Biochemist: The target is a cyclase, with this sequence: MQRVLFIDRMDPQNADQVAKIWATHDATGLPQKIGVARRTLYRFHGLYVHMVEAVDDIEGDLVDRIFDARNVPSFIETGDALAGFLEPYSPDFRNLKDTAAEEFYQWHA

The starting nanobody binder, numbered sequentially rather than by an antibody scheme, is: QLQLVESGGGLVQAGGSMRLSCAASRNLGLMRQGWHRQAPGKQRELVAKIPSGNIDYADSVKGRFTISRDNTKNTVYLQMNSLKVEDTAVYYCAAYNFLTDRIYWGQGTQVTVSS

Here is the predicted structure of the unmutated complex.
């Protein structure tokens, strides 16, 4: 199972508004077309942590599939709505792919 | 759909001042915004940007141009003072959404500085 965490800056007071934007997005058919099985949002001291988990039989890399959807109209609307509330963690970041956290350890029972 | 509309351009004498406005069709919040310009026969160049860490200016306009933003009006401004003939260009407003890797441009506004 593929899993990715996207990390951005967010004023924690905006969490409910950001959740509404994602709820609208998730009511489209786009998550299913990308191969997203689950979305979970966390806030932590001005950080926004967006966890995405792929369906088991996803073809290809989850981050690439998400980014490749960036020209779909519902993706564009979601991104434009979110941009009012999110900022890159670093000014050096160029796009969404740069916000993905690197996994450096995993353990299973 | 996000739209950007520039206004405020025109003809001005060297040494004069002019203020450009860029109105956005929605709240851009923390989106990266800026001004670019393109003089005849030259490549489009960054003039000023906000926010992206510090406010940043092209060396040729530092001390003469000021970028500012009024989020209550969804508007970014470029105050241009001590204008020179070499500032003559079409000025473009831009906004960049890093989430979608999309840049939005206005149609541009002509600034002509006469000697």
């Amino acid at each position: 199972m593929q899993r990715v965490l996207f990390i951005d800056r967010m004023d924690p007071q905006n969490a409910d508004q950001v959740a509404k934007i994602w709820a609208t997005h998730d009511a489209t058919g786009l998550p299913q077309k990308i191969g997203v099985a689950r979305r979970t949002l966390y806030r932590f001291h001005g950080l926004y942590v967006h966890m995405v988990e792929a369906v088991d039989d996803i073809e290809g890399d989850l981050v690439d599939r998400i980014f490749d959807a960036r020209n779909v109209p519902s993706f564009i609307e979601t991104g434009d709505a979110l941009a009012g509330f999110l900022e890159p963690y670093s000014p050096d970041f160029r796009n969404l792919k740069d916000t993905a956290a690197e996994e450096f350890y995993q353990w299973h029972a | 759909q996000l739209q950007l509309v520039e206004s405020g351009g025109g003809l001005v004498q060297a040494g004069g001042s002019m203020r450009l406005s860029c109105a956005a069709s929605r709240n851009l919040g923390l989106m990266r915004q800026g001004w670019h310009r393109q003089a005849p026969g030259k490549q489009r160049e960054l003039v000023a940007k906000i926010p992206s860490g510090n406010i940043d200016y092209a060396d040729s306009v530092k001390g003469r141009f000021t970028i500012s933003r009024d989020n209550t009006k969804n508007t970014v401004y470029l105050q241009m003072n001590s204008l020179k003939v070499e500032d003559t260009a079409v000025y473009y407003c831009a906004a960049y959404n890093f989430l979608t890797d999309r840049i939005y441009w206005g149609q541009g506004t002509q600034v002509t500085v006469s000697s």

Structural biologist: All the structures and binding outcomes here come from computation, and none from measurement.

Biochemist: The first step mutates the binder with Gly53Val, Tyr96Phe, Phe98Gln and Tyr104Arg. What happens?

Structural biologist: The set is predicted to impair binding greatly, so the starting design remains the parent sequence, our best so far. In its CDR3 loop, Tyr96 hydrogen-bonds to the target's Arg94 backbone, Phe98 rests against target residues including Pro88 and Asn95, and Tyr104 hydrogen-bonds to target Asp80. Losing those hydroxyls and the Phe98 ring could all matter, but the mutant has no reliable pose to inspect.

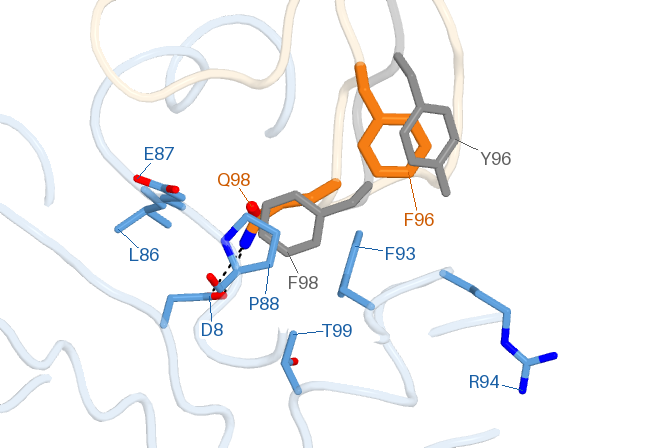
Binder mutations Phe98Gln and Tyr96Phe, old side chains gray and new ones orange, with target residues including Pro88 and Arg94 in blue. These views use one predicted model apiece and draw its polar contacts as dashes; the text goes by what most predictions agree on, which may be fewer bonds.

Biochemist: What about Gly29Arg with Phe98Ile?

Structural biologist: That pair is predicted to impair binding and is dropped. Arg29, like the glycine, only grazes target Gly84. Ile98 keeps the backbone hydrogen bond to target Leu96, but trades the target's Asp8, Glu87 and Thr99 for Phe93 and Arg94. Perhaps nothing in this sequence makes up for what the ring covered.

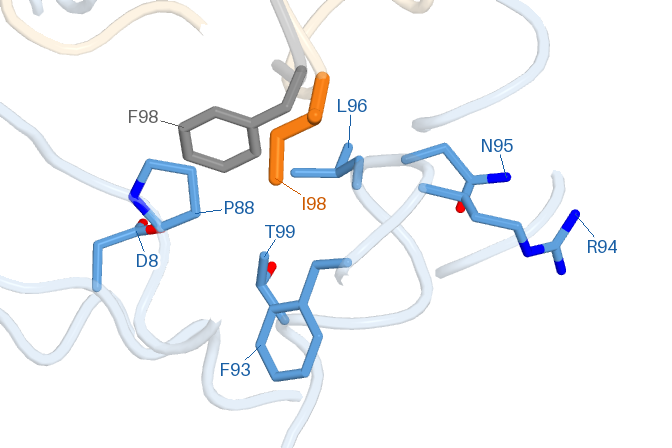
Phe98Ile with target Asp8, Pro88, Phe93 and Leu96.

Biochemist: And Phe98Leu with Asp101Tyr?

Structural biologist: They are predicted to impair binding severely. In the parent sequence, Asp101 lies against target Phe67 and Asn95, where a bulky tyrosine might not fit. The mutant cannot be placed with confidence, however, so either mutation could be responsible.

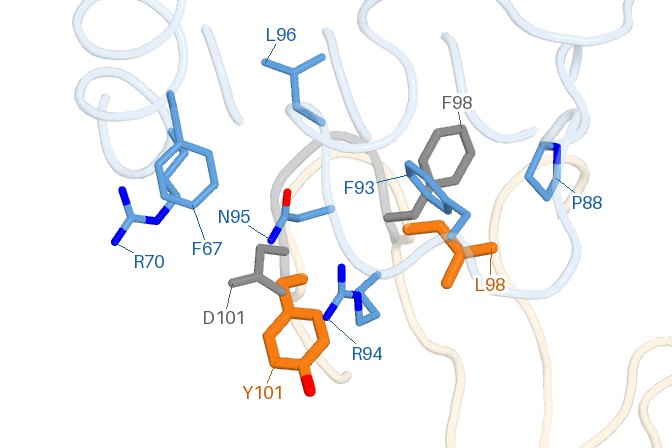
Phe98Leu and Asp101Tyr with target Phe67, Arg70, Pro88 and Asn95.

Biochemist: How do Arg32Asn, Tyr96Thr, Phe98Pro and Tyr104Lys fare?

Structural biologist: Predicted binding is greatly impaired, and no dependable pose emerges. Proline has no amide hydrogen and constrains the backbone, so it may disturb position 98's pairing with target Leu96. But two contacting tyrosines also go, along with the arginine that bonds to the target backbone at Pro91 and Phe93.

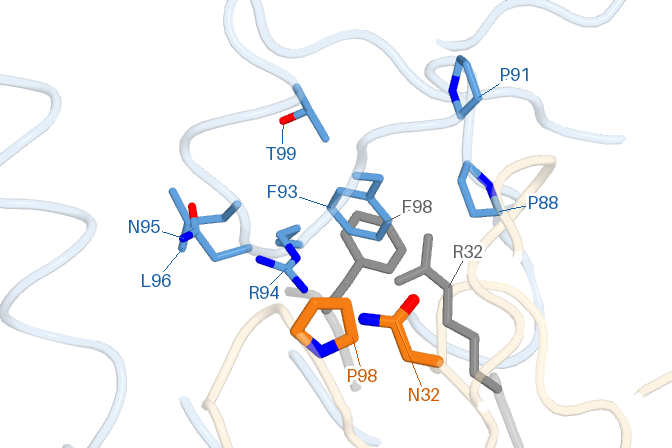
Phe98Pro and Arg32Asn with target Pro91, Phe93 and Leu96.

Biochemist: What do Leu28Val and Leu30Gly do in CDR1?

Structural biologist: They are predicted to improve binding, and both enter the parent sequence. Position 30 gives up side-chain contact with target Glu87 for a backbone hydrogen bond to target Ala83, while Val28 stays peripheral. Binder Asn27 gains a bond to the target's Gly84 backbone, and binder Met31 meets target Asp80. Glycine's flexibility may let the loop settle against this helix, though Val28 could contribute.

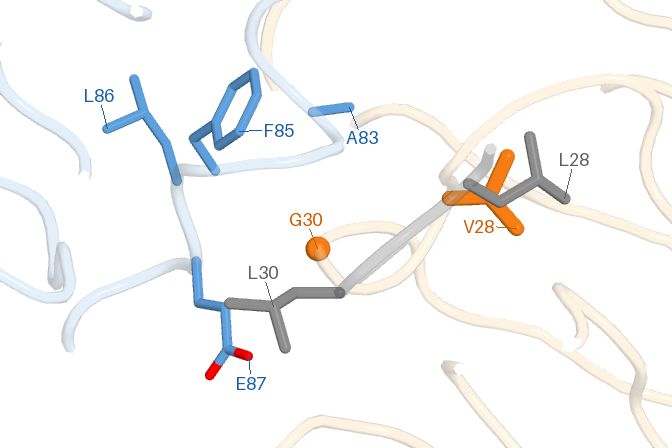
Leu30Gly and Leu28Val with target Ala83, Phe85, Leu86 and Glu87.

Biochemist: What comes of Ser52Leu with Phe98Ile?

Structural biologist: Predicted binding is about the same, so neither is kept. Leu52 gains nonpolar contact with target Pro88, and Ile98 preserves the backbone bond to target Leu96. Meanwhile binder Leu99 leaves target Gly79 and Leu82, so gains and losses may cancel.

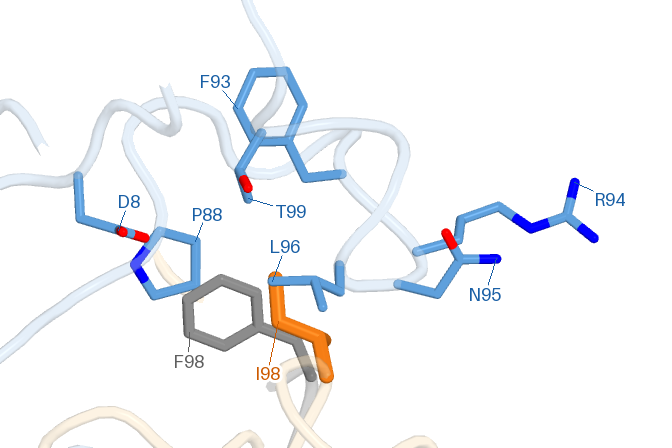
Phe98Ile with target Pro88, Arg94, Asn95 and Leu96.

Biochemist: And Gln33Leu, Asn54Ser, Phe98Ile and Arg102Gln together?

Structural biologist: They leave predicted binding essentially unchanged, and the parent sequence stands. Position 33 makes no lasting contact either way, while Ser54 adds hydrogen bonding to target Asp92. Gln102 bonds to target Asn71 and lies against Ile76 just as the arginine does, suggesting that those contacts need no positive charge.

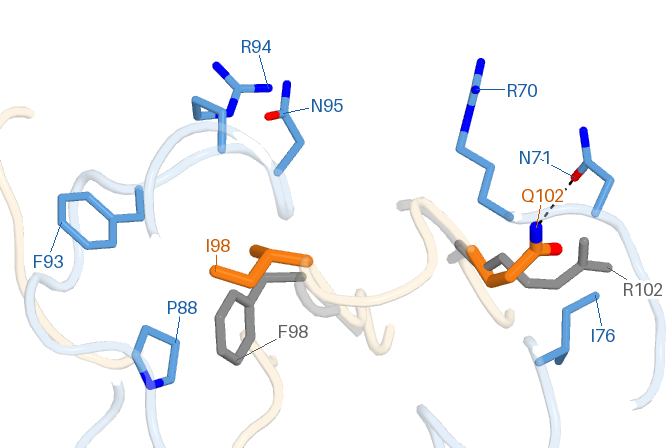
Phe98Ile and Arg102Gln with target Asn71, Ile76, Pro88 and Phe93.

Biochemist: What about Asn27Ser with Phe98His?

Structural biologist: No real change in binding is predicted, so these are not carried forward. The shorter Ser27 loses the bond to the target's Gly84 backbone. His98 retains much of the phenylalanine's packing, and its polar ring hydrogen-bonds to target Asp8, which may offset that loss.

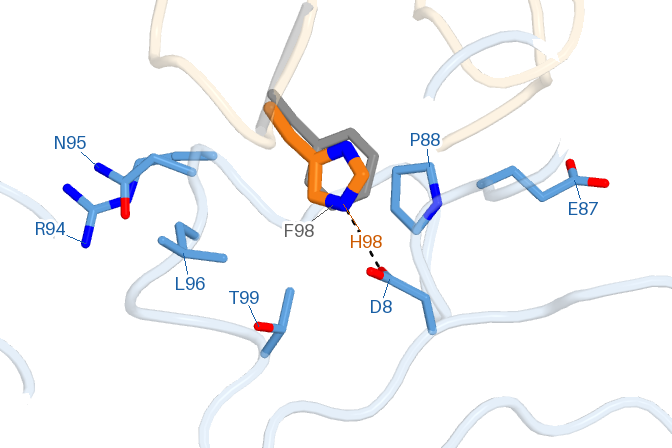
Phe98His with target Asp8, Glu87, Pro88 and Asn95.

Biochemist: The next step is Arg32Gly with Tyr104Leu. How does it compare?

Structural biologist: It is predicted to impair binding greatly. In the parent sequence, Arg32 hydrogen-bonds to the target backbone at Ser90, Pro91 and Phe93, and Tyr104 both touches and bonds to target Asp80. Neither replacement holds a steady contact, so the binder probably loses its grip on separate parts of the site at once.

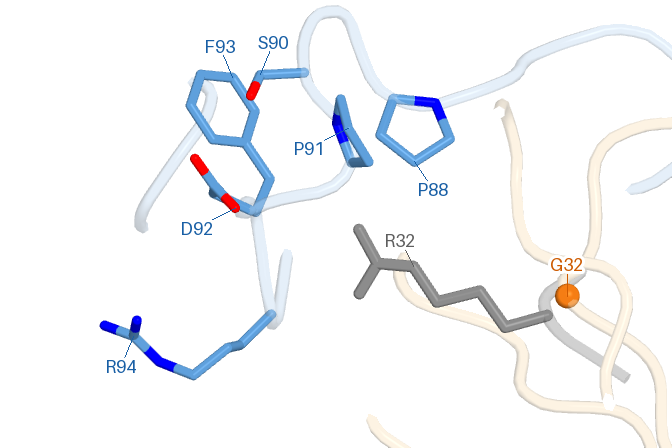
Arg32Gly with target Ser90, Pro91 and Phe93.

Biochemist: And Met31Trp with Tyr104His?

Structural biologist: Binding is heavily impaired in the prediction. Trp31 keeps methionine's contacts with target Asp80 and Ala83 and adds a bond to the Ala83 backbone. But His104 scarcely reaches Asp80, and binder Arg26 loses contact with it too. A poorer fit around that aspartate is plausible, though tryptophan's bulk may share the blame.

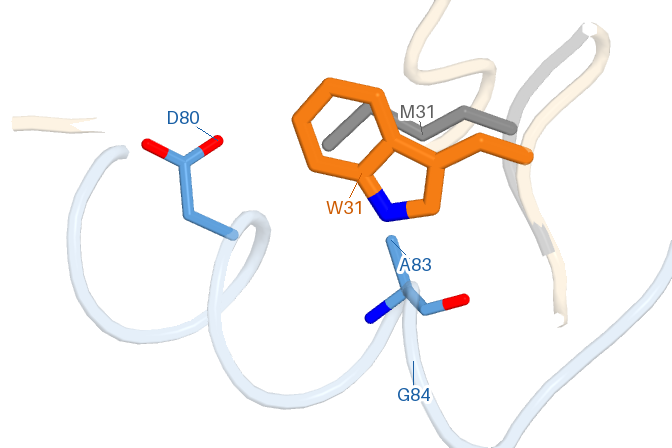
Met31Trp with target Asp80, Ala83 and Gly84.

Biochemist: What happens with Met31Gly, Arg32Phe, Asn97Gly and Phe98Leu?

Structural biologist: This combination is predicted to impair binding sharply. It removes Met31's packing, Arg32's hydrogen-bond donors and the side chain of Asn97, a residue that bonds to target Asp80 and the Gly79 backbone. The glycines might also loosen the loops, but without a trustworthy pose the cause stays open.

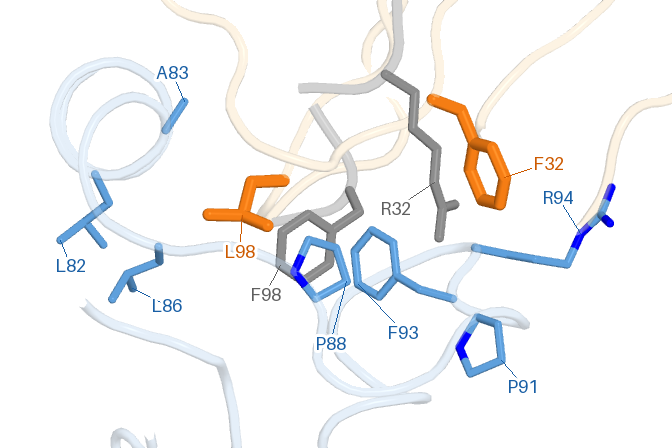
Phe98Leu and Arg32Phe with target Pro88, Pro91, Phe93 and Arg94.

Biochemist: How about Gly30Lys with Tyr104His?

Structural biologist: The pair is predicted to impair binding. Lys30 lies along target residues Gly84 to Glu87 and forms a salt bridge with Glu87, but glycine's backbone bond to target Ala83 is gone. His104 does hydrogen-bond to target Asp80 here, yet neither it nor binder Met31 packs there. The new charge pair apparently cannot repay those losses.

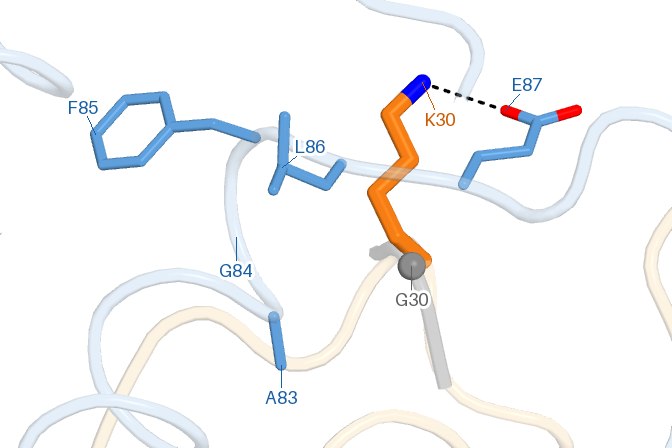
Gly30Lys with target Ala83, Gly84 and Glu87.

Biochemist: What do Arg32Glu, Asn54Ser, Leu99Tyr and Arg102Gln give?

Structural biologist: Impaired binding is the prediction, so the parent sequence stays. Tyr99 exchanges leucine's contacts with target Gly79 and Leu82 for hydrogen bonds to target Asp8 and the Glu87 backbone, while binder Phe98 loses both of those residues. Glu32 forfeits arginine's bonds, and binder Tyr96 loses its bond to target Arg94. Ser54 makes no stable contact and Gln102 preserves the old ones, so the lost bonds may decide it.

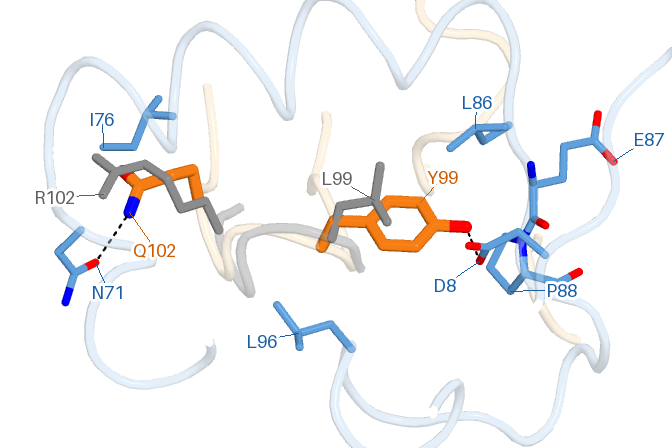
Leu99Tyr and Arg102Gln with target Asp8, Asn71, Ile76 and Glu87.

Biochemist: And Arg32Glu, Pro51Leu, Ser52Leu and Leu99Trp?

Structural biologist: These are predicted to improve binding, and all four join the parent sequence. Trp99 hydrogen-bonds to target Asp8 and spreads its broad ring across Ala83, Leu86, Glu87 and Pro88, while binder Phe98 shifts toward target Phe93 and Arg94. CDR2, previously hardly engaged, now sets Leu51 against target Pro88 and Pro91, and Leu52 against target Glu87 and Pro88. Covering that surface probably outweighs losing Arg32's bonds, although no single mutation can be credited.

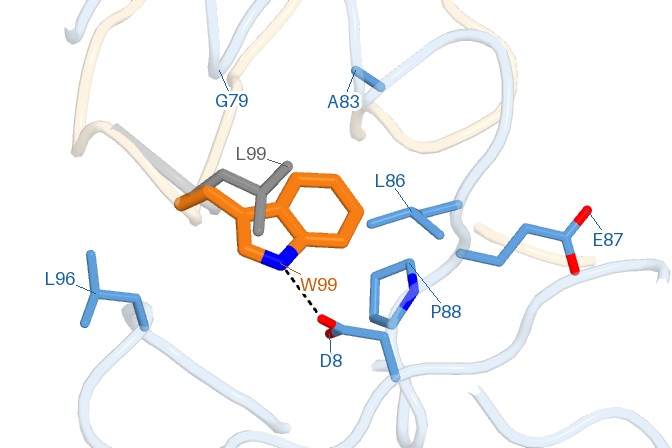
Leu99Trp with target Asp8, Ala83, Leu86 and Pro88.

Biochemist: What do Gly29Arg and Phe98Ile do on this parent sequence?

Structural biologist: Here they are predicted to improve binding, reversing their earlier result, and both are kept. Arg29 now lies against target Gly84 and forms a salt bridge with Glu87. Ile98 keeps most of the ring's contacts and restores the backbone bond to target Leu96. Binder Glu32 pairs with target Arg94, though binder Lys49 brings a like charge close. Possibly removing Leu30 has opened access to target Glu87, while Trp99 covers surface that isoleucine cannot reach.

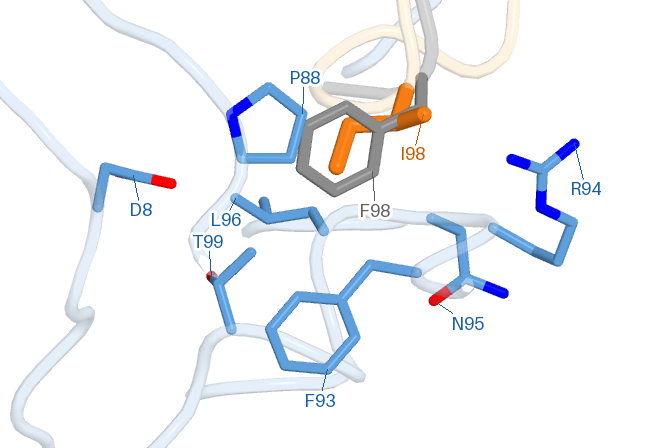
Phe98Ile with target Pro88, Phe93, Arg94 and Leu96.

Biochemist: How do Val28Trp and Gly30Met fare?

Structural biologist: They are predicted to impair binding greatly. Trp28, like valine, only brushes target Ala83. Met30 keeps the backbone bond there and adds packing that extends to target Leu86 and Glu87, but binder Arg29 loses its salt bridge and binder Leu51 leaves target Pro88. A side chain at position 30 may compete with Arg29 for room.

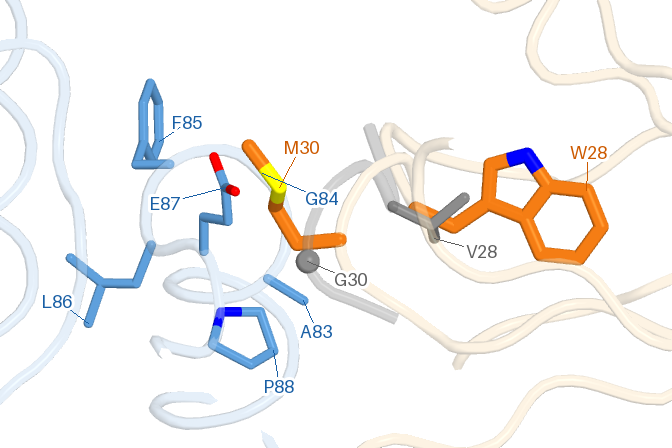
Gly30Met and Val28Trp with target Ala83, Leu86 and Glu87.

Biochemist: What about Arg26Thr, Arg29Ser, Thr100Phe and Tyr104Arg?

Structural biologist: A large impairment of binding is predicted. Thr26 and Ser29 give up the salt bridges to target Glu77 and Glu87, respectively. Phe100 keeps threonine's contacts with target Phe75 and Gly79 and adds Arg70. Arg104 pairs with target Asp80, but binder Asn97 loses its bond to that residue. The additions seem too little to replace the existing hold on these acidic residues.

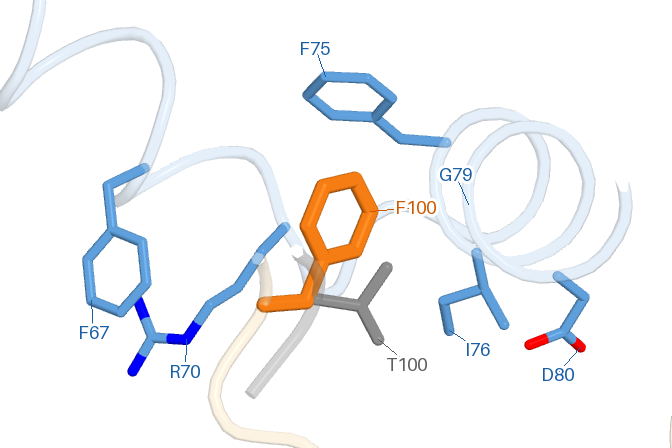
Thr100Phe with target Arg70, Phe75 and Gly79.

Biochemist: And Arg26Leu with Tyr104Phe?

Structural biologist: That step is predicted to impair binding. Leucine cannot form the salt bridge to target Glu77, and phenylalanine, lacking the hydroxyl, only skims target Asp80. Both mutations remove a polar partner from a carboxylate, a likely cost that cannot be apportioned between them.

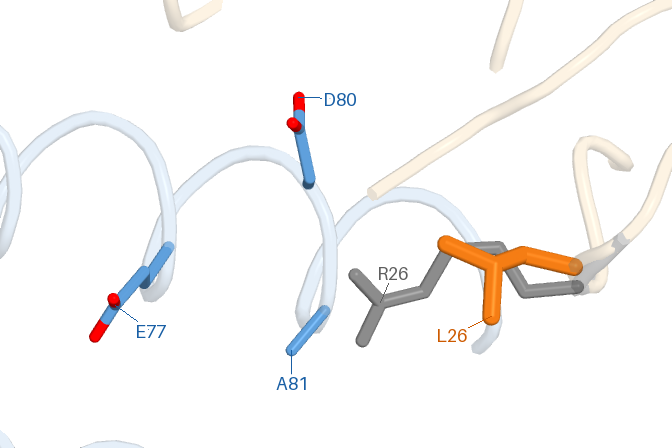
Arg26Leu with target Glu77, Asp80 and Ala81.

Biochemist: What comes of Asn27Gly with Glu32Ile?

Structural biologist: Predicted binding stays about level, and neither is adopted. Gly27 loses the bond to target Gly84, and Ile32 replaces the salt bridge to target Arg94 with packing. In possible compensation, binder Arg29 reaches target Phe85 and binder Gly30 gains a backbone bond to target Leu86.

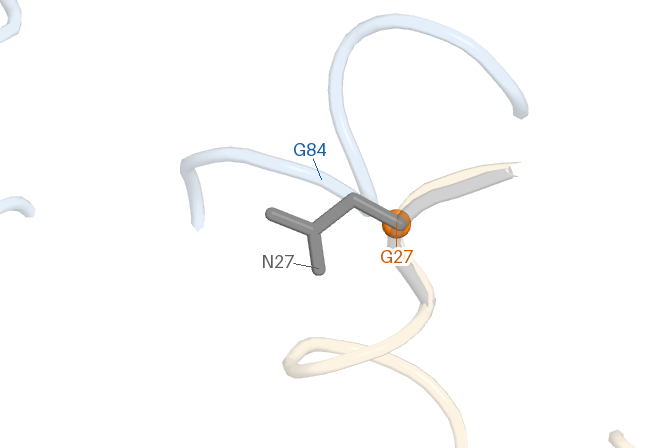
Asn27Gly with target Gly84.

Biochemist: Which design is best overall?

Structural biologist: The one carrying Leu28Val, Gly29Arg, Leu30Gly, Arg32Glu, Pro51Leu, Ser52Leu, Phe98Ile and Leu99Trp. Together these are predicted to improve binding greatly over the start, with a confidently modelled interface. Its sequence is: QLQLVESGGGLVQAGGSMRLSCAASRNVRGMEQGWHRQAPGKQRELVAKILLGNIDYADSVKGRFTISRDNTKNTVYLQMNSLKVEDTAVYYCAAYNIWTDRIYWGQGTQVTVSS

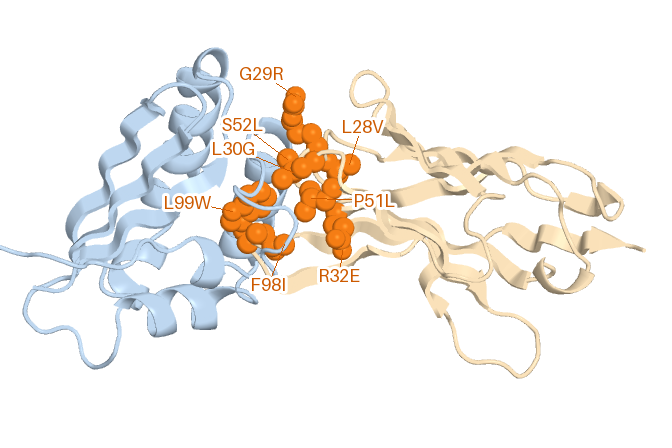
The whole final complex, target pale blue and binder pale orange, with side chains that differ from the start as orange spheres.

Biochemist: So what does this target want from a binder?

Structural biologist: The predictions favor polar partners for its acidic residues: binder Arg26 for target Glu77, binder Arg29 for target Glu87, and binder Asn97 and Tyr104 for target Asp80. They favor glycine at binder position 30, with its backbone bonded to target Ala83. Around the target's Pro88 and Pro91 they favor nonpolar bulk from binder Leu51, Leu52 and Trp99, whose ring also donates a hydrogen bond to target Asp8. Binder position 98 does best combining packing with a backbone bond to target Leu96, as isoleucine does beside Trp99. Binder positions 27, 32 and 102 appear more tolerant, depending on their neighbors.

The predictions argue against replacing the binder's Tyr104 or Arg26, or putting a long side chain back at position 30, since every step that does so fares worse. The mutations always come in groups, so these preferences are inferences, and a pair that impairs predicted binding on one parent sequence can improve it on another.